Client: The target is the HTH XrE protein: MRFGGEILSIRHYREQSKLLQVDLAKKLDVDQGTISNWERGVTKPYKKYIRKMTRIFGCTEDELLADAPPDQAQ

The starting nanobody is: QVQLVESGGGLVQAGGSLRLSCAASGSIGIIFRRGWYRQAPGKQRELVAAINILGNKKYADSVKGRFTLSRDNAKNTVYLQMNSLKPEDTAVYYCNVDDFTDYWGQGTQVTVSS

Backbone model:
Amino acid sequence: MRFGGEILSIRHYREQSKLLQVDLAKKLDVDQGTISNWERGVTKPYKKYIRKMTRIFGCTEDELLADAPPDQAQ
Amino acid sequence: QVQLVESGGGLVQAGGSLRLSCAASGSIGIIFRRGWYRQAPGKQRELVAAINILGNKKYADSVKGRFTLSRDNAKNTVYLQMNSLKPEDTAVYYCNVDDFTDYWGQGTQVTVSS
Repeated sequence: MRFGGEILSIRHYREQSKLLQVDLAKKLDVDQGTISNWERGVTKPYKKYIRKMTRIFGCTEDELLADAPPDQAQ
Repeated sequence: QVQLVESGGGLVQAGGSLRLSCAASGSIGIIFRRGWYRQAPGKQRELVAAINILGNKKYADSVKGRFTLSRDNAKNTVYLQMNSLKPEDTAVYYCNVDDFTDYWGQGTQVTVSS
């Protein structure tokens, strides 16, 4: 079972990178609330932001948009 | 804009060691990946070692166990410690930084004599 739709791997990768939500928001030129909404599953990032985040984190689109990595969510 | 300053290249005998440095300066934001590439005469530029924002390191098979990538975030600098050098390591070594734009250093020559 995935660990809820409210936690996307975006939060995992951001925290592993030691970035605050505001740091990622500045790099992507979006509001901090936009990052929060993506991480909580309230809104879905546009494709251009998905591409940018996969490049930032060195992961695949599927990895980025997973609910949470099962081995990291415990 | 990011500026890269490379140093540490030179001539060394086989079995010797060199340490390359690459300092980044300028409009430094979030750097996603940084590392070293090399290009020998007549060959394609190839990855030597890189570290991404998650801290994961990747090395070319030909250098594993001999080269060590490290970073000093306070100085915005990465280092490549090259031990047990072989003539096959002879190349121009380029520092690279990725922050949505690929930045390259000018290159530093490493020559390993037999």

Consultant: All the structures and binding outcomes here are computed predictions, not measurements.

Client: The first mutation is D to Y at position 98, numbering sequentially along each chain. In CDR3, D98 forms a salt bridge with the target's R55. Is this variant an improvement?

Consultant: No, it is predicted to be a large regression, and it has no reliable placement on the target. Tyrosine is bulky and uncharged, so losing the pairing with arginine is a plausible cause. The starting design remains the incumbent, the best so far, on which the next variant is built.

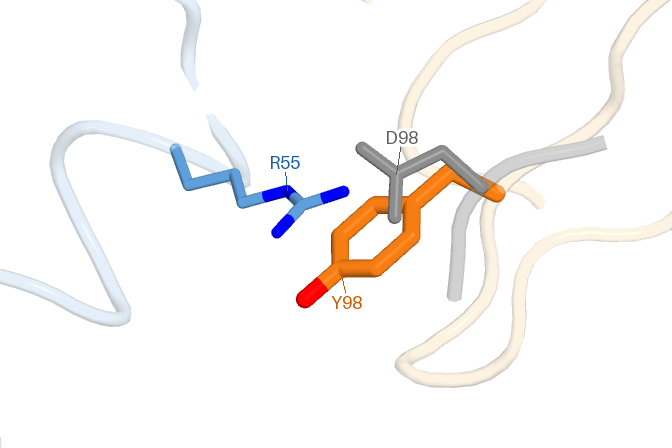
D to Y at position 98 beside target R55, with the old side chain gray, the new one orange and target residues blue. Throughout, dashed lines are the polar contacts of just the one model drawn; the text counts only contacts that most of the models share.

Client: What about D to T at position 98, replacing the same partner of target R55? Does it improve binding, or is it a liability?

Consultant: It's a serious predicted liability, again without a dependable pose. Threonine is close to aspartate in size, so the two variants together point to the missing charge more than to bulk.

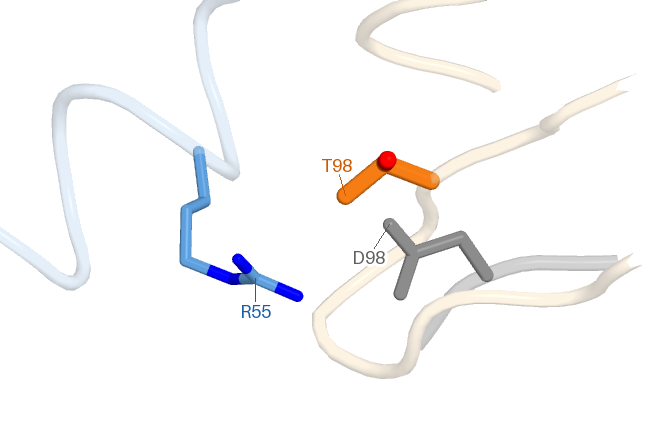
D to T at position 98, with target R55.

Client: Next is D to W at position 102, where the CDR3 aspartate only grazes target R55. Which binds more tightly, variant or incumbent?

Consultant: The incumbent, by a wide predicted margin. The variant's placement is uncertain, and so faint an original contact explains little. A large indole may disturb the loop.

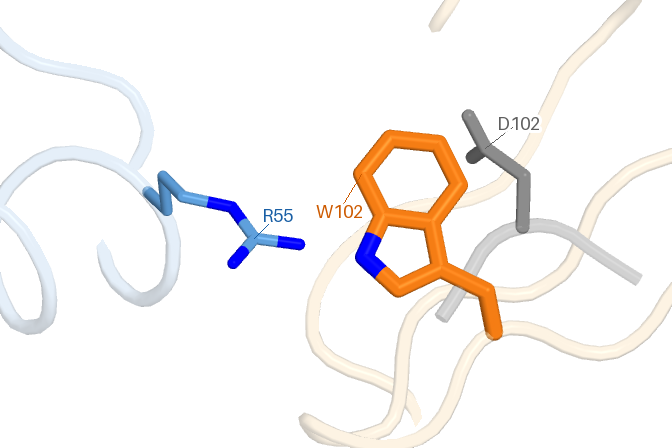
D to W at position 102, with target R55.

Client: In CDR2, L54 rests against the target's Y13, Q16, S17 and F57. Does L to Q at position 54 reduce affinity?

Consultant: Yes, predicted affinity falls sharply, and no convincing complex emerges. A polar amide is probably a poor substitute for leucine against a patch with aromatic rings.

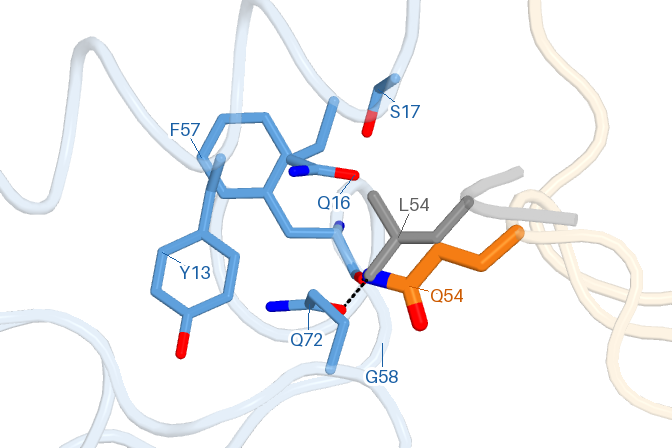
L to Q at position 54, near target Y13, Q16, S17 and F57.

Client: Take F to L at position 32 with D to E at position 99. F32 in CDR1 lies against target K27, R55 and I56, while D99 in CDR3 brushes K27. Is this an improvement?

Consultant: No, a predicted regression, with the binding geometry unresolved. Leucine may cover less surface than the ring does, but the two mutations' effects can't be separated.

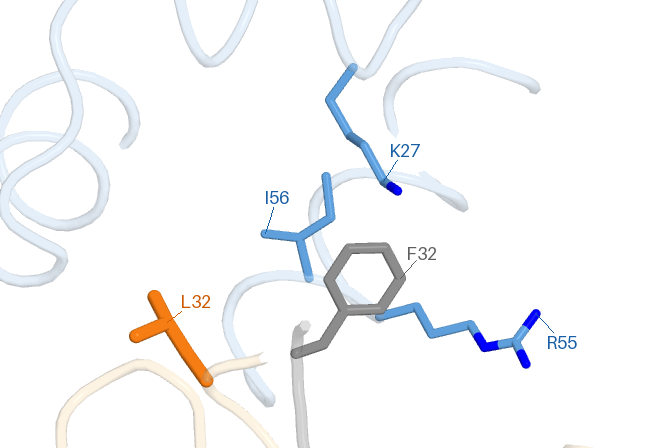
F to L at position 32, laid onto the earlier design's pose, with target K27, R55 and I56.

Client: Within CDR3, consider T to N at position 101 and D to E at position 102. T101 has no lasting contact, and D102 just reaches target R55. Help or liability?

Consultant: Neither; the pair is predicted to be neutral. Neither new residue engages the target consistently, which suggests that conservative changes are tolerated at this edge. The incumbent stays.

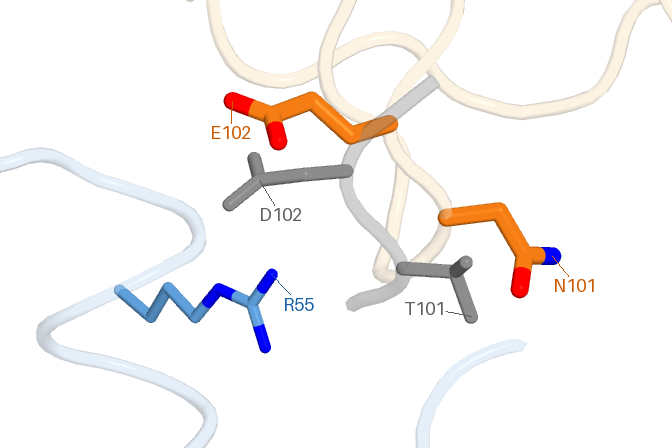
T to N at position 101 and D to E at position 102, with target R55.

Client: Now I to L at position 53 and L to I at position 54. Both CDR2 residues touch target S17 and F57, and L54 also meets Y13 and Q16. Which binds more tightly, this or the incumbent?

Consultant: The incumbent is expected to, and the variant can't be placed with confidence. Both positions stay hydrophobic, so side-chain branching probably matters at one or both.

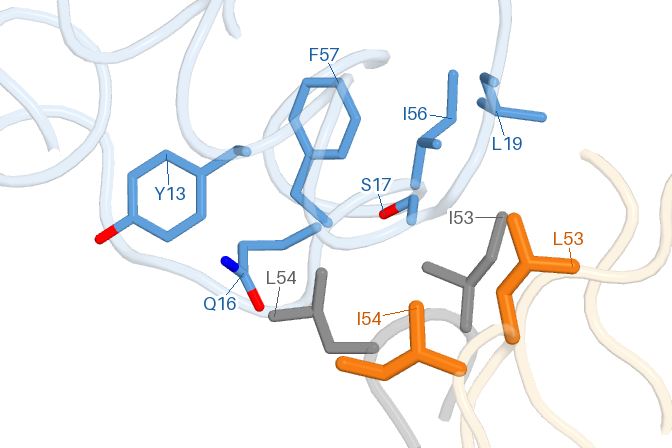
I to L at position 53 and L to I at position 54, near target Y13, Q16, S17 and F57.

Client: N56 in CDR2 makes no consistent contact with the target. Does N to R at position 56 reduce affinity?

Consultant: No, predicted affinity rises greatly. R56 lies against target G58 and hydrogen-bonds to its backbone. The pose also shifts: binder N52 gains hydrogen bonds to the backbone of target I56 and F57, and binder F32 trades target I56 for L19. Binder I30 loses target K27, and binder F100 loses target K52. Arginine's reach probably helps anchor CDR2 on exposed backbone. This variant becomes the incumbent.

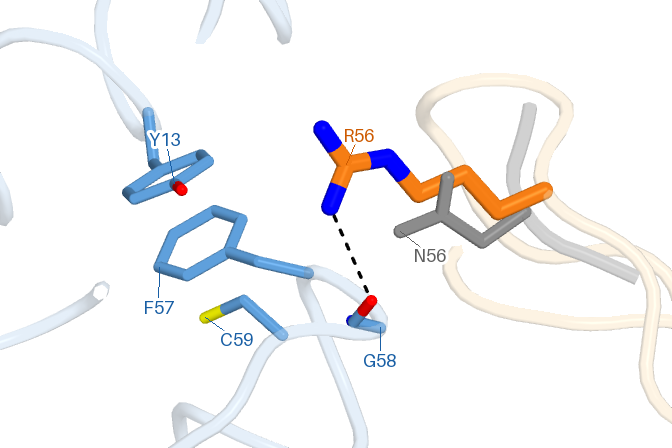
N to R at position 56, with the old binder laid onto the new pose, near target Y13, F57, G58 and C59.

Client: Then N to Q at position 52 with L to M at position 54. N52 has those backbone hydrogen bonds, and L54 now touches target Q16, S17 and F57. Is that an improvement?

Consultant: No, a computed regression. Q52 contacts target G58 but loses the hydrogen bonds, while M54 sits against target Y13 and F57 and leaves Q16 and S17. Either loss could outweigh the contact that binder I53 gains with F57.

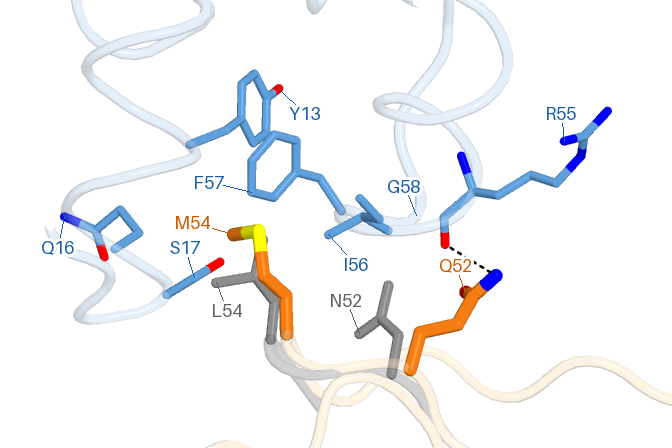
N to Q at position 52 and L to M at position 54, near target Y13, I56, F57 and G58.

Client: How about F to M at position 32 and L to S at position 54? F32 meets target L19 and K27, and L54 meets target Q16, S17 and F57. Does the pair help or hurt?

Consultant: It is predicted to hurt badly, leaving no trustworthy pose. Removing a ring and shrinking leucine to a polar stub may weaken two hydrophobic patches at once.

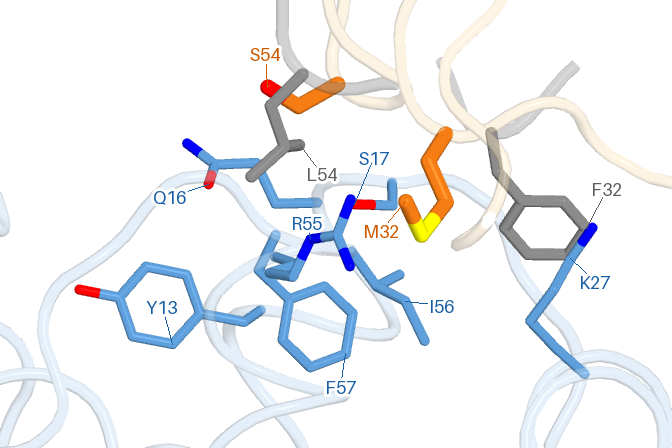
F to M at position 32 and L to S at position 54, near target Q16, S17, K27 and F57.

Client: Compare F to G at position 32 alone with the incumbent, whose ring lies on target L19 and K27. Which binds more tightly?

Consultant: The incumbent, by far, in the predictions. The variant finds no clear binding position. Glycine offers no side chain to cover leucine or lysine's hydrocarbon stem, and it may also loosen CDR1.

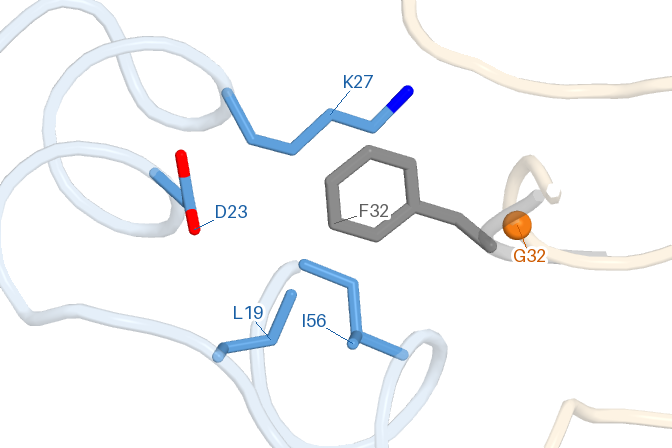
F to G at position 32, laid onto the earlier design's pose, with target L19, D23, K27 and I56.

Client: Next are N to S at position 52 and K to E at position 58, both in CDR2. N52 bonds to the backbone of target I56 and F57, while K58 has no regular partner. Does affinity drop?

Consultant: No, modelled affinity increases. S52 nestles against target F57 and hydrogen-bonds to its backbone. Binder I53 gains contact with F57 and a backbone-to-backbone hydrogen bond with target I56, which binder F32 touches again. The smaller serine may let the loop sit closer. E58 has no regular partner either, though its charge could contribute. Both mutations are carried into the new incumbent.

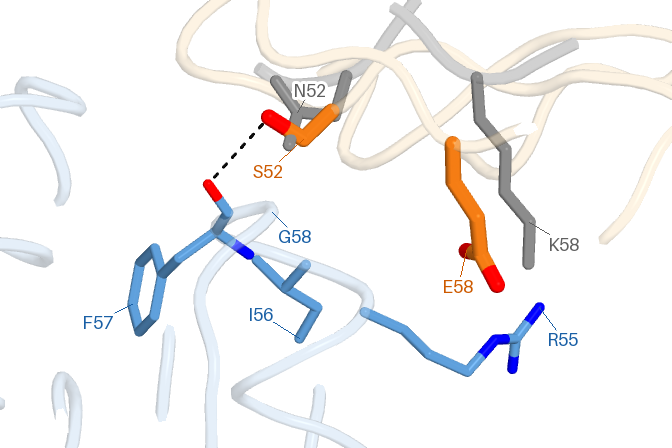
N to S at position 52 and K to E at position 58, with target R55, I56, F57 and G58.

Client: Consider I to L at position 30 and I to V at position 53. I30 in CDR1 touches target L19 and D23, and I53 touches target S17, L19, I56 and F57. Is this variant an improvement?

Consultant: No, a large predicted regression. L30 keeps the same partners, and V53 keeps its backbone bond but no longer reaches L19. A small gap in the packing may matter, though the contacts hardly explain so large a drop.

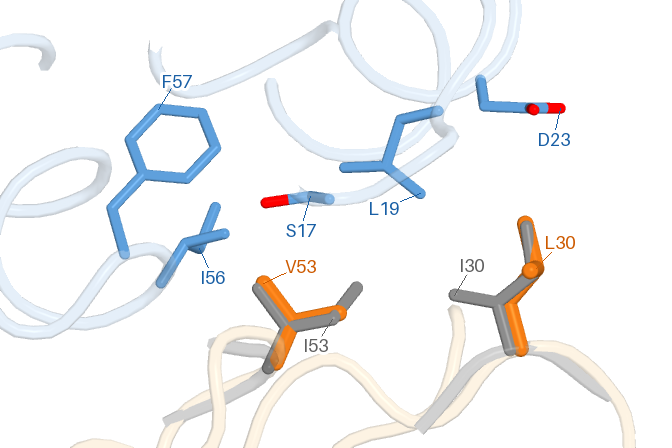
I to L at position 30 and I to V at position 53, with target S17, L19, D23, I56 and F57.

Client: R33 in CDR1 lies against target R55 and hydrogen-bonds to its backbone, with their positive charges close together. Is R to W at position 33 a gain or a liability?

Consultant: A major liability, as modelled. W33 keeps the bond and packing and adds target G58, and binder E58 gains a salt bridge with R55. However, binder S52 loses its packing against target F57, and binder I53 loses its packing and backbone bond with target I56. The indole may unseat CDR2, costing more than relief from charge repulsion returns.

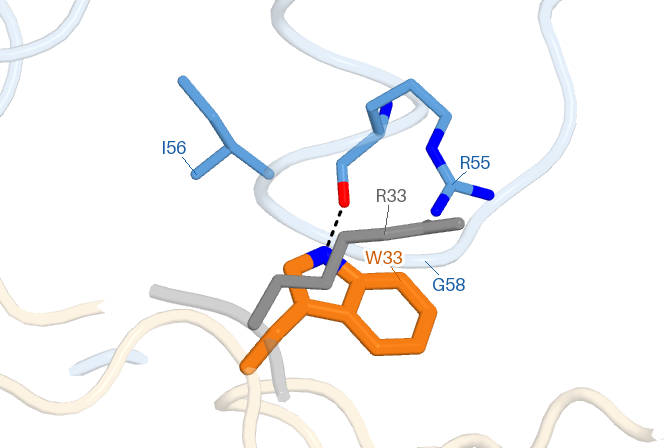
R to W at position 33, with target R55, I56 and G58.

Client: Now S to N at position 52 with R to N at position 56. S52 holds target F57, and in this incumbent R56 touches target G58 and forms a salt bridge with target E63. Which design binds more tightly?

Consultant: The predictions strongly favor the incumbent. N52 only skims F57, N56 disengages, and binder I53 loses its backbone bond to target I56. E58 is still present, so it apparently can't sustain the gains alone.

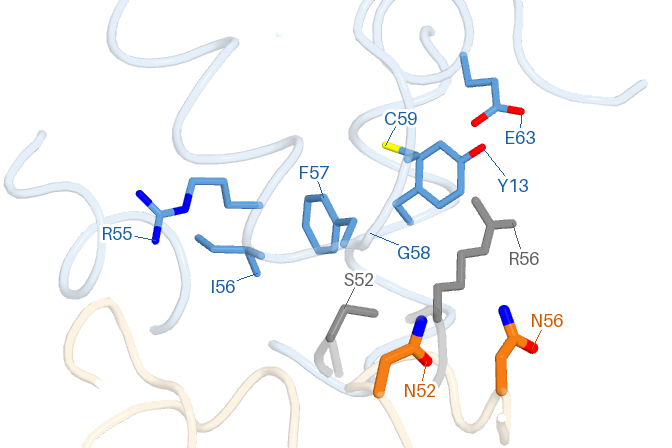
S to N at position 52 and R to N at position 56, near target I56, F57, G58 and E63.

Client: F100 in CDR3 leans on target K26 and K27. Does F to Y at position 100 reduce affinity?

Consultant: No, predicted affinity seems steady. Y100 meets the same lysines, so the ring probably does the work and the hydroxyl adds little. The incumbent keeps F100.

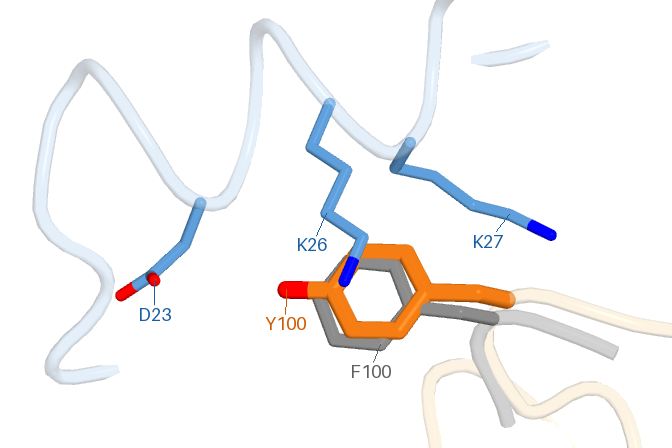
F to Y at position 100, with target D23, K26 and K27.

Client: Take F to E at position 32 and F to H at position 100. F32 covers target L19, K27 and I56, and F100 covers K26 and K27. Is that an improvement?

Consultant: No, a steep predicted regression, with no well-defined complex. Glutamate could pair with lysine, but probably suits the neighboring leucine and isoleucine poorly. The more polar histidine may share the blame.

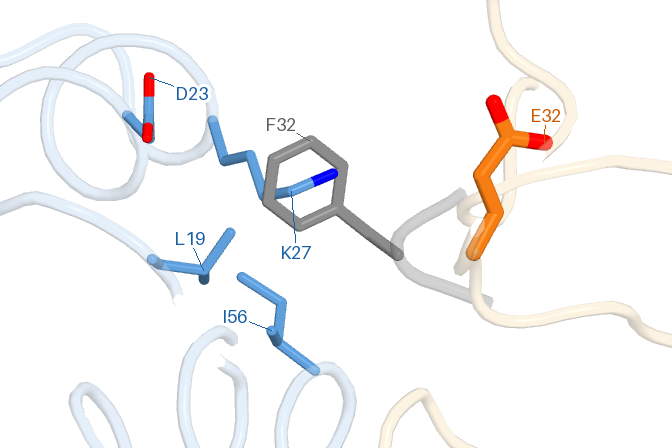
F to E at position 32, with target L19, D23, K27 and I56.

Client: What of S to D at position 52 and L to H at position 54? S52 bonds to the backbone of target F57, and L54 contacts target Y13, Q16, S17 and F57. Benefit or liability?

Consultant: A severe computed liability, and the pose is undetermined. Charged aspartate can't donate a hydrogen bond as serine can, and histidine puts a polar ring in leucine's place. Either could disrupt the fit.

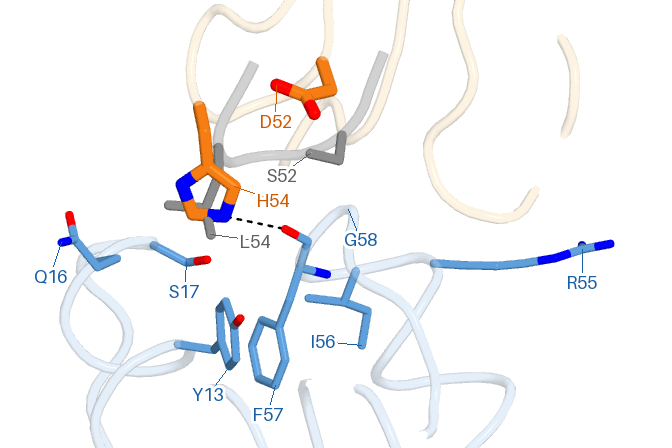
S to D at position 52 and L to H at position 54, near target Y13, Q16, S17 and F57.

Client: Consider S to N at position 52 with R to K at position 56. S52 engages target F57, and R56 engages target G58 and E63. Is the variant or the incumbent tighter?

Consultant: The incumbent is predicted to be. N52 and K56 hydrogen-bond to the backbone of F57 and G58 respectively, but the E63 salt bridge is gone. Binder I53 loses its hold on target I56, and binder R33 its packing against target R55. Alongside N52, lysine costs less than asparagine at position 56, suggesting that length and positive charge help there.

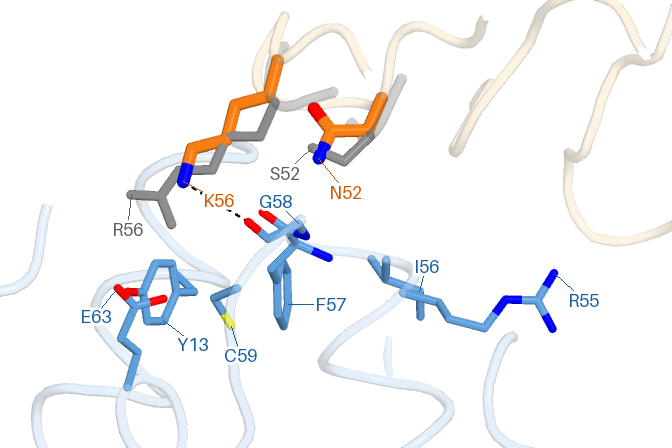
S to N at position 52 and R to K at position 56, near target R55, I56, F57, G58 and E63.

Client: Which design is best overall?

Consultant: The one with N to S at position 52, N to R at position 56 and K to E at position 58. Its interface is confidently modelled, and it is predicted to bind far better than the start. Its sequence is: QVQLVESGGGLVQAGGSLRLSCAASGSIGIIFRRGWYRQAPGKQRELVAAISILGRKEYADSVKGRFTLSRDNAKNTVYLQMNSLKPEDTAVYYCNVDDFTDYWGQGTQVTVSS

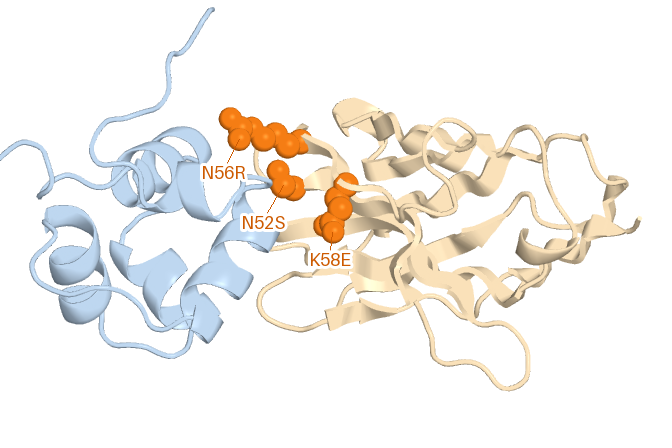
The whole final complex, with the target pale blue, the binder pale orange and side chains that differ from the start as orange spheres.

Client: So what does this target want from a binder?

Consultant: The predictions favor a CDR2 fitted closely along the target's backbone from I56 to G58. Arginine at binder position 56 gives the clearest gain, reaching target G58 and, in the final design, E63. Small, hydrogen-bonding serine is favored at 52, though its gain comes together with E58. Hydrophobic I53 and L54 cover the patch around target S17 and F57.

Elsewhere on the binder, they favor keeping I30 and aromatic F32 against target L19, R33 against target R55, and phenylalanine or tyrosine at 100 over target K26 and K27. Acidic D98 looks important in the starting pose, and it pairs with target K27 in the final one. Conservative changes at 101 and 102 appear tolerated.

The predictions argue against removing the ring at 32, a polar residue at 54, losing the charge at 98, and tryptophan at 33 or 102. Even paired swaps among similar hydrophobic residues at 30, 53 and 54 fare worse, so this surface seems to select for shape as well as chemistry.